User: A tyrosine sits among the leucines and isoleucines on a helical face of this plasmid mobilization protein from Holdemanella. What does a minibinder need there?

Target: MNKDKVMTFRVSPKEYQLIKNRCEKSGYQKTSTYIRKKVLGDSDEMLLSYEKVIQLYDRLSKLEGEFEEIKMFSGLSEYELDDYSETLKSIDKQISELKI

Starting binder: GKKKKKKKENKAKLKIILKLFQKSKKFLIQIIKAIKKQLNKAKKKKSSKKEKKKIKRLFRKAKRAFRRNKKIEIKLIKLLN

In silico complex, binder last:
């Protein structure tokens, strides 16, 4: 909803062609996307990707709150679900140890 | 320098995390199959609407978790490449 900010700047014809050529060689469809990536840098892009992974994991991990009902209605043993809970704990630990 | 060492350490951690999400995906497949089997049994027995609705809710939640796991795996692969 908040992607309606516009930034403008002028470039020379040589700069324009150089930017376009670099964008195409990098495999980007839109020049604006390429410029945004280069200005924000690799570490900023990586940080945004980490935030997305954390958000998705937080939602995924809420399934653990349903494990008692899942055990009741799936026939899976408590031991099998405990094994998954240990995997989720390992994911939590590894994510928390990331150095961003 | 420090940036290169930090990036190398994060990449090693991302590989471990990807393997853990691949293991998580296997558990989610097992959970989904087990719930689907119980949903089918509930339909054959003509179990109550309340019981079938609860099993369907759990099935949907497990499928959402699986889709989120797949999205995470894709993002991790992109970060490693």

Model: The binder lays two helices along that face, with its Ser24 hydrogen-bonded to the tyrosine, target Tyr84. All structures and binding effects here are computed predictions, not laboratory measurements. Replacements are always in the binder, and the residues they touch are the target's.

User: What about p.Leu20Gln, p.Phe27Gln and p.Ala62Arg? Leu20 touches target Ser90 and Ile91, Phe27 covers Asp83 and Tyr84, and Ala62 grazes Leu63.

Model: Predicted binding is greatly reduced, and no reliable pose emerges. Lost hydrophobic cover or crowding by arginine could be responsible. The starting design remains the current lead.

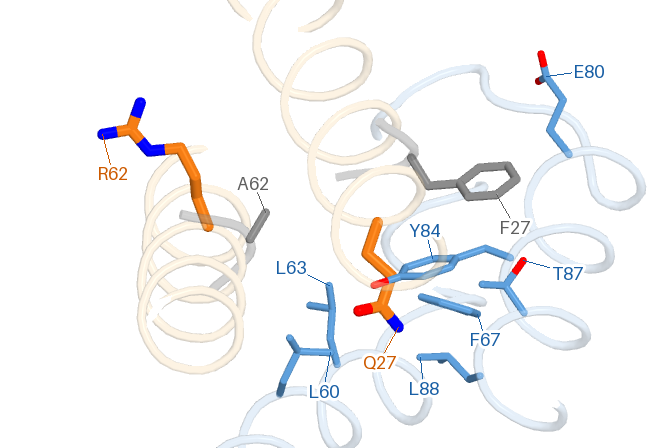
p.Ala62Arg and p.Phe27Gln on the earlier pose near target Leu63 and Tyr84, with old side chains gray, new ones orange and target residues blue. In every panel, a dashed line is a polar contact in that particular model; the discussion ignores those that don't recur across predictions.

User: And p.Glu9Asp, p.Gln30Val and p.Ala34Thr? Glu9 pairs with target Lys99, Gln30 brushes Leu76, and Ala34 meets Ser74 and Leu76.

Model: This ranks far worse. Asp9 keeps the salt bridge, Val30 meets Leu76, and Thr34 touches Ser74 and Gly75. The binder shifts, losing contact with target Tyr50 and Tyr57, perhaps because branched side chains fit poorly near the loop.

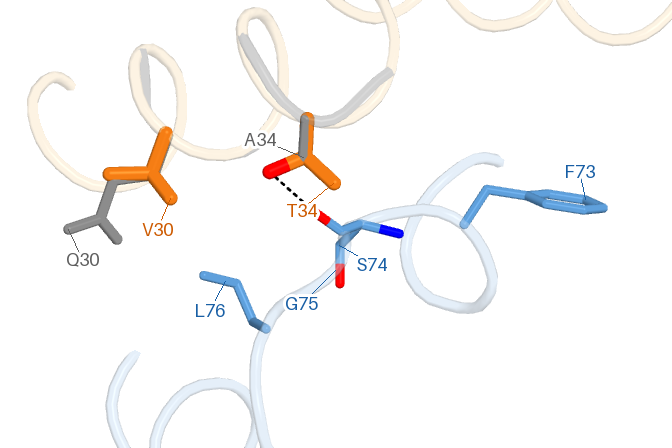
p.Ala34Thr and p.Gln30Val by target Ser74, Gly75 and Leu76, with the old binder overlaid on the new pose.

User: Take p.Leu14Phe, p.Ser24Thr and p.Asn69Arg. The originals contact target Tyr50, Tyr84 and Leu60, respectively.

Model: The set is predicted to weaken binding severely, leaving the pose uncertain. Each side chain grows, so crowding is plausible.

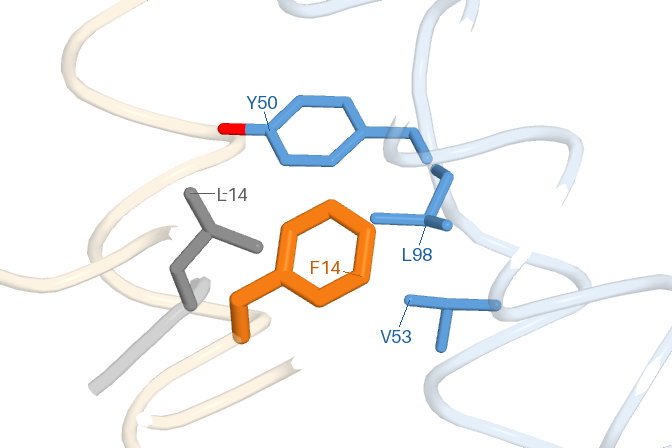
p.Leu14Phe near target Tyr50, Val53 and Leu98.

User: How about p.Leu20Asp, p.Phe27Gln and p.Arg57Lys? Leu20 lies against target Ile91, Phe27 against Tyr84, and Arg57 pairs with Glu66 and Glu69.

Model: Predicted binding falls sharply. In a shifted pose, Asp20 hydrogen-bonds to Ser90 and Gln27 to Thr87, but Lys57 has no stable partner and binder Ser24 loses its bond to Tyr84. Placing a charge against Ile91 is probably costly too.

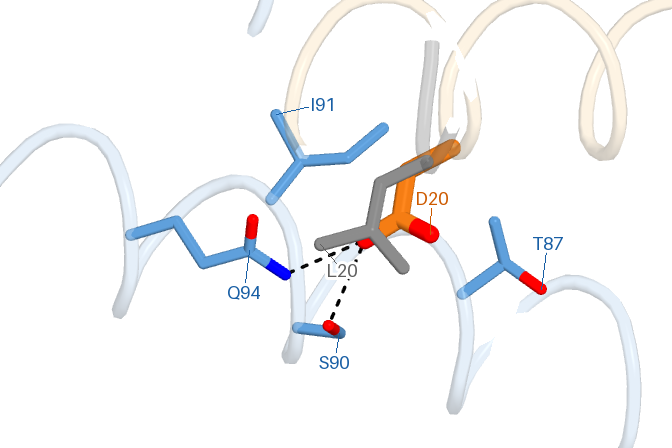
p.Leu20Asp near target Ser90 and Ile91.

User: What of p.Leu28Arg, p.Ala34Pro and p.Leu79Ser? Leu28 touches target Tyr84, Ala34 meets Ser74 and Leu76, and Leu79 meets Met46, Ser49 and Tyr50.

Model: These are expected to reduce affinity greatly, and no dependable pose results. Two hydrophobic contacts turn polar, and proline may kink the first helix.

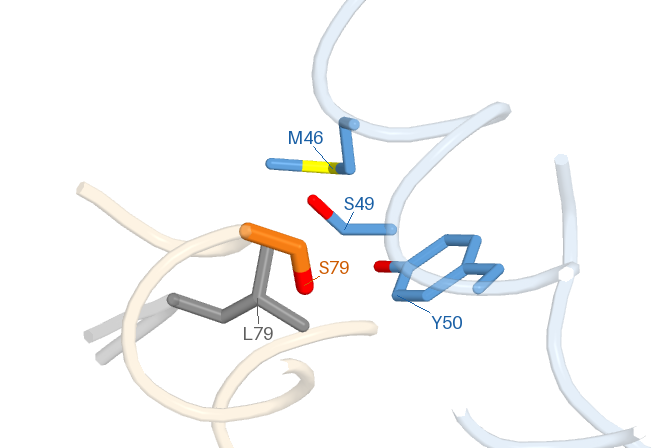
p.Leu79Ser on the earlier pose, beside target Met46, Ser49 and Tyr50.

User: Consider p.Ile17Asn, p.Leu20Phe and p.Ile72Met. Ile17 contacts target Gln94, Ile95 and Leu98; Leu20, Ser90 and Ile91; Ile72, Leu56 and Tyr57.

Model: The design ranks far worse, with no trustworthy placement. Asparagine likely suits that greasy patch poorly. Every replacement of Leu20 so far accompanies a large loss, though none is isolated.

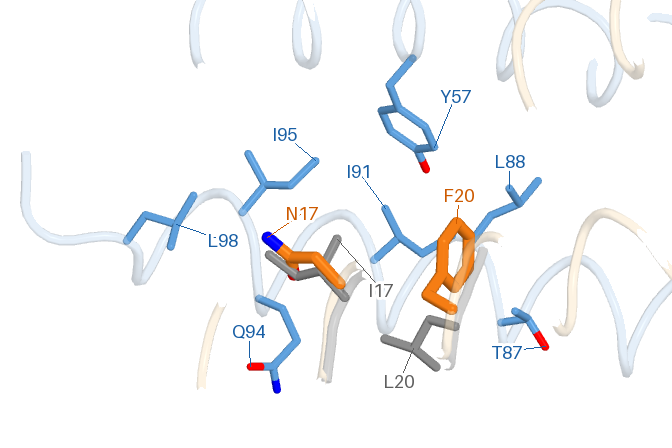
p.Leu20Phe and p.Ile17Asn on the earlier pose, near target Ile91, Ile95 and Leu98.

User: And p.Lys13Thr, p.Lys78Ser and p.Leu80Ile? Lys13 pairs with target Glu97 and touches Leu98; the others have no lasting contact.

Model: Together they are predicted to boost binding, and this becomes the current lead. Thr13 gives up the salt bridge and rests against Gln94 and Leu98, while Ser78 and Ile80 stay off the target. Compact packing may help, but the contacts do not clearly explain the gain.

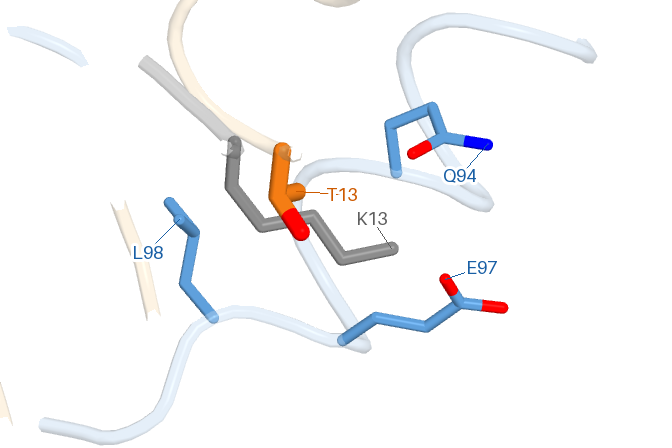
p.Lys13Thr beside target Gln94, Glu97 and Leu98.

User: What follows from p.Lys54His, p.Ile55Trp and p.Ala65Thr? Lys54 now grazes target Glu69, Ile55 touches Phe73, and Ala65 touches Leu63.

Model: Predicted binding is much reduced. His54 hydrogen-bonds to Glu69, Trp55 meets Glu69 and Ile70 instead of Phe73, and Thr65 adds Leu60. Binder Ser24 loses Tyr84, suggesting that bulk on the second helix unseats the first.

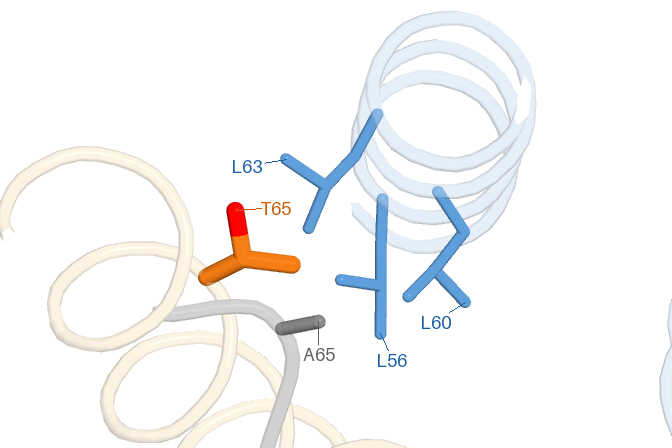
p.Ala65Thr near target Leu56, Leu60 and Leu63.

User: What about p.Phe21Tyr, p.Phe27Gln and p.Leu58Ala? Phe21 touches target Tyr57 and Ile91, Phe27 covers Asp83 and Tyr84, and Leu58 spans Glu66, Glu69, Ile70 and Phe73.

Model: Predicted binding is improved, making this the current lead, with the earlier Thr13, Ser78 and Ile80 retained. The pose shifts: Tyr21 meets Leu63 and Ile91, Ala58 keeps Ile70 and Phe73, and Gln27 hydrogen-bonds to Asp83 and Thr87 while still touching Tyr84. The small alanine may let the helices resettle. Gln27 also appears in two much poorer designs, so its company seems to matter.

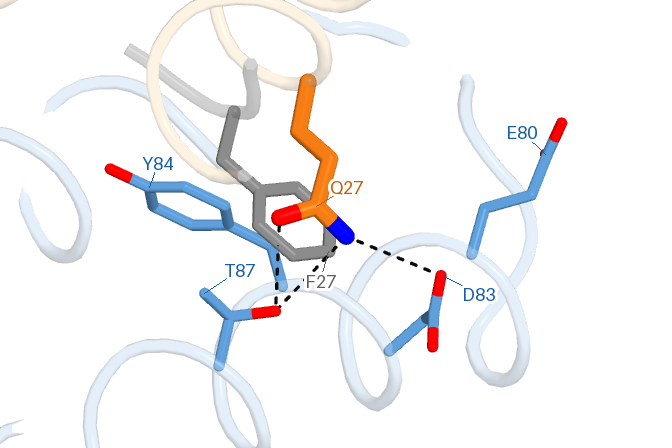
p.Phe27Gln among target Asp83, Tyr84 and Thr87.

User: How do p.Leu14Ala, p.Ala62Ser and p.Ile72Phe fare? In this pose, Leu14 touches target Leu98, Ala62 skims Ile70, and Ile72 meets Arg59.

Model: They are predicted to diminish binding. Ser62 contacts Ile70 and Phe72 adds Leu56, but Ala14 falls short of the target, and binder Ser24 loses its hydrogen bond to Tyr84. Those losses may outweigh the additions.

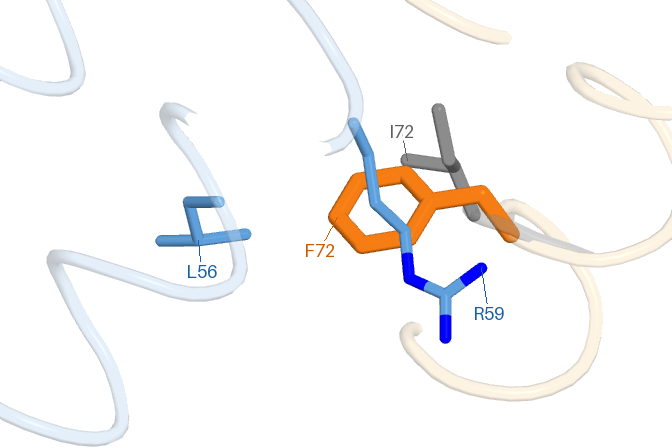
p.Ile72Phe beside target Leu56 and Arg59.

User: And p.Tyr21Phe, p.Gln38Lys and p.Lys61Ile? Tyr21 touches target Leu63 and Ile91, Gln38 meets Ser74 and Gly75, and Lys61 pairs with Glu69.

Model: Predicted binding is essentially unchanged, so the current lead stays. Phe21 keeps both contacts, hinting that the hydroxyl is dispensable. Lys38 hydrogen-bonds to the Gly75 backbone, and Ile61 lies along Glu66, Glu69 and Ile70, perhaps offsetting the lost salt bridge.

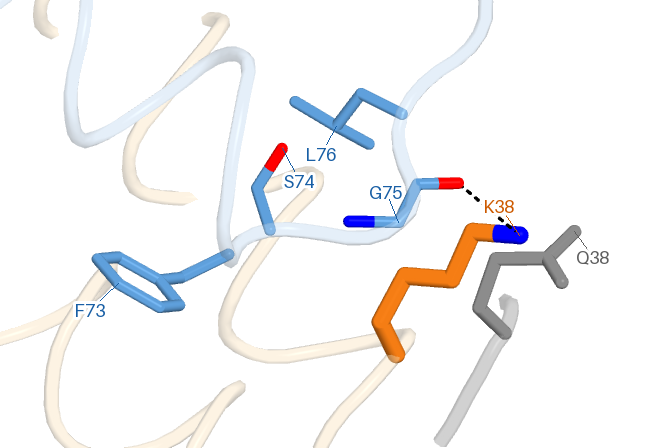
p.Gln38Lys near target Ser74, Gly75 and Leu76.

User: What of p.Lys11His, p.Lys23Arg and p.Asn81Leu? Of the originals, only Lys23 reaches the target, grazing Thr87.

Model: The design ranks about level with the current lead. Arg23 still only skims Thr87 and the others make no persistent contact, as expected of peripheral positions.

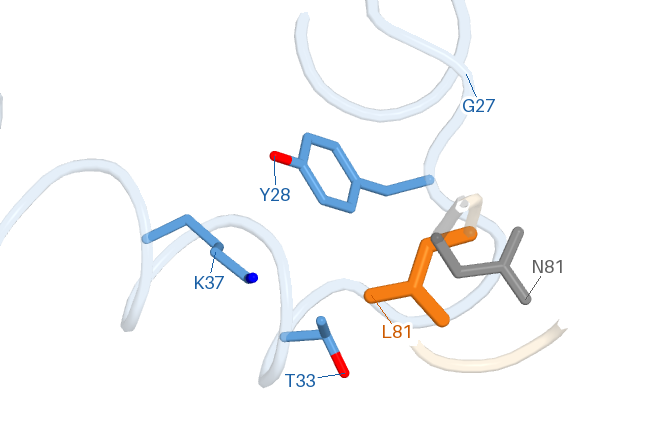
p.Asn81Leu with target Tyr28, Thr33 and Lys37, the old binder overlaid on the new pose.

User: Take p.Ile16Val, p.Lys23Pro and p.Lys61Gln. Ile16 touches target Gln94, Lys23 grazes Thr87, and Lys61 pairs with Glu69.

Model: This combination is expected to reduce affinity. Val16 keeps Gln94, Gln61 touches Glu66 and Glu69 without a salt bridge, and Pro23 leaves the target. Proline may distort the helix, since nearby binder Ser24 and Gln27 lose their bonds to Tyr84 and Asp83.

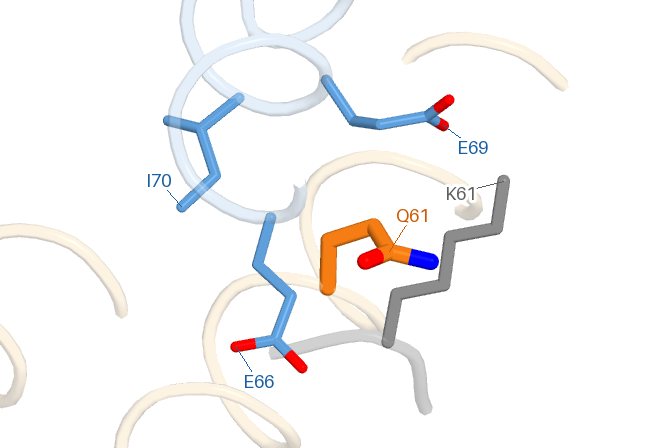
p.Lys61Gln beside target Glu66, Glu69 and Ile70.

User: How about p.Glu9Gln, p.Thr13Asp and p.Ala65Gly? Glu9 pairs with target Lys99, Thr13 touches Gln94 and Leu98, and Ala65 meets Glu66.

Model: It ranks worse. Gln9 loses the salt bridge, Asp13 keeps only Leu98, and Gly65 hardly reaches Leu63 and Glu66. Binder Asn10 also loses packing on Leu48, Leu98 and Lys99. Aspartate may be repelled by target Glu97, and glycine may loosen the helix.

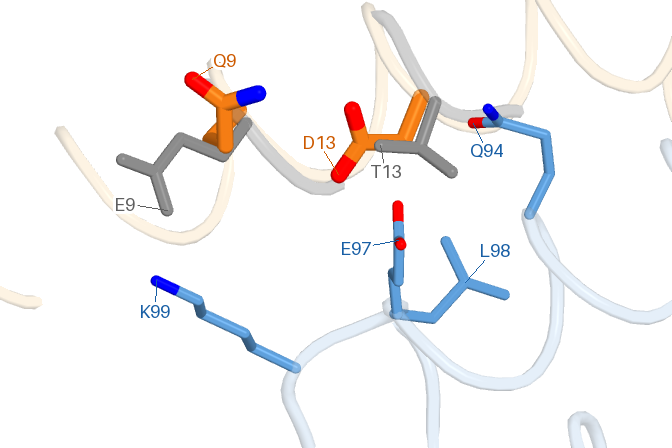
p.Thr13Asp and p.Glu9Gln near target Glu97, Leu98 and Lys99.

User: And p.Ala34Leu, p.Gln38Lys and p.Lys52Ile? Ala34 touches target Ser74 and Leu76, Gln38 meets Ser74 and Gly75, and binder Lys52 has no regular partner.

Model: Predicted binding holds about steady, and the current lead stands. Leu34 and Lys38 both settle on Leu76, while Ile52 stays clear. The loop apparently has room for leucine, whose packing may compensate for binder Ser24 losing Tyr84.

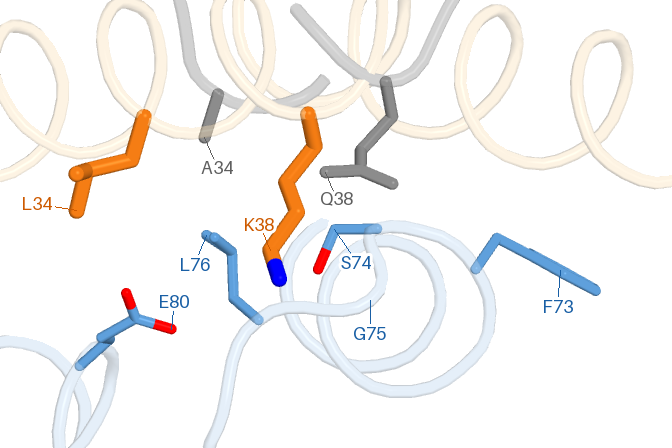
p.Gln38Lys and p.Ala34Leu by target Ser74, Gly75 and Leu76.

User: Consider p.Asn10Tyr, p.Ile31Trp and p.Ala58Arg. Asn10 touches target Leu48 and Leu98 and bonds to the Lys99 backbone. Ile31 meets Phe67 and Tyr84, and Ala58 meets Ile70 and Phe73.

Model: They are predicted to weaken binding drastically, and no credible pose forms. All three add bulk at closely packed positions, so clashes are likely.

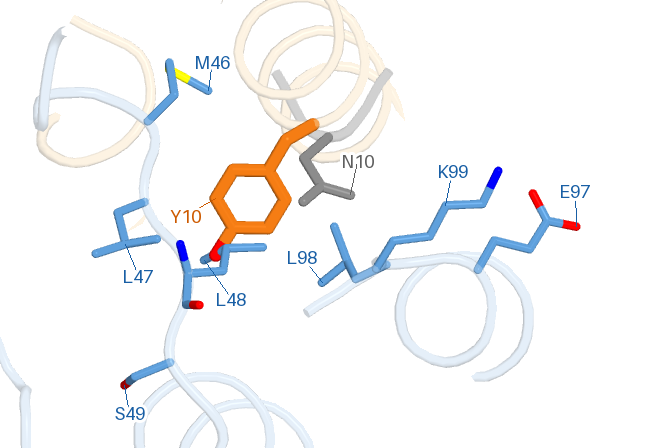
p.Asn10Tyr on the earlier pose, near target Leu48, Leu98 and Lys99.

User: What about p.Lys11Arg, p.Thr13Arg and p.Lys75Phe? Lys11 is off the target, Thr13 touches Gln94 and Leu98, and Lys75 sits against the like-charged target Arg59.

Model: Predicted binding barely changes. Arg11 remains free, Arg13 bonds to Gln94 and pairs with Glu97, and Phe75 spreads over target Lys52, Gln55, Leu56 and Arg59. Why this brings no gain is unclear from the contacts.

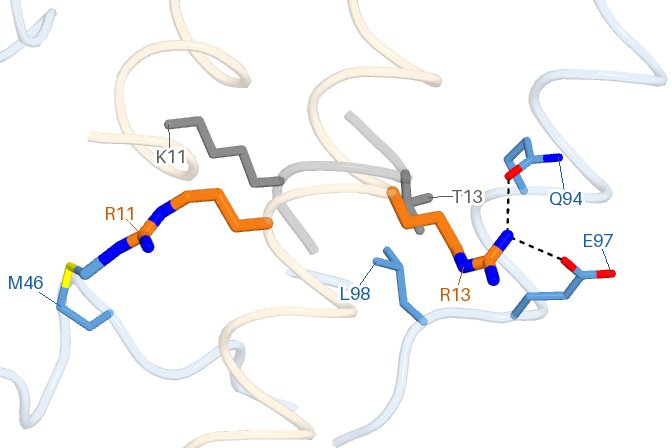
p.Thr13Arg and p.Lys11Arg near target Met46, Gln94, Glu97 and Leu98.

User: Which design comes out best overall?

Model: The current lead, carrying p.Lys13Thr, p.Phe21Tyr, p.Phe27Gln, p.Leu58Ala, p.Lys78Ser and p.Leu80Ile. It ranks far better than the start, with a confidently predicted interface.

Final binder: GKKKKKKKENKATLKIILKLYQKSKKQLIQIIKAIKKQLNKAKKKKSSKKEKKKIKRAFRKAKRAFRRNKKIEIKLISLIN

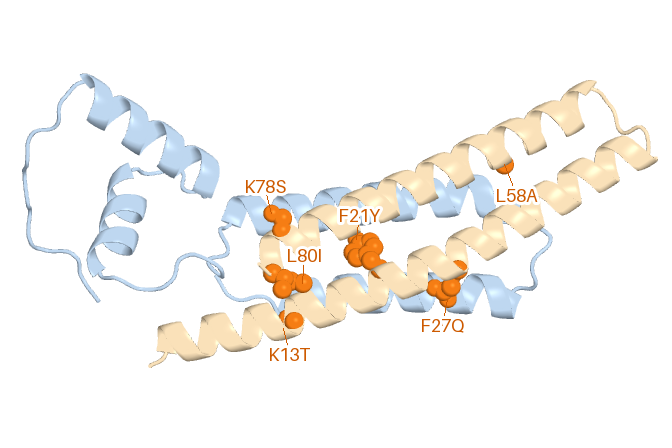
The whole final complex, target pale blue and binder pale orange, with side chains that differ from the start as orange spheres.

User: So what does this target want?

Model: The predictions favor a hydrophobic stripe on the binder's first helix: Leu14, Ile17, Leu20 and an aromatic ring at 21 along target Leu98, Ile95, Ile91 and Leu63, then Leu28 and Ile31 around Tyr84. Polar partners complete it: binder Ser24 for Tyr84, Gln27 for Asp83 and Thr87, and Glu9 and Asn10 for Lys99. On the second helix, they favor a small residue at 58 facing target Ile70 and Phe73, and alanine at 65.

Binder positions 11, 38, 52 and 81 look tolerant, and 13 accepts threonine or arginine. The predictions disfavor designs with helical prolines, aspartate at 13, polar side chains at 17, 20 or 28, or large ones at 10, 31, 55 or 58. Because replacements always come in groups, each of these preferences is an inference.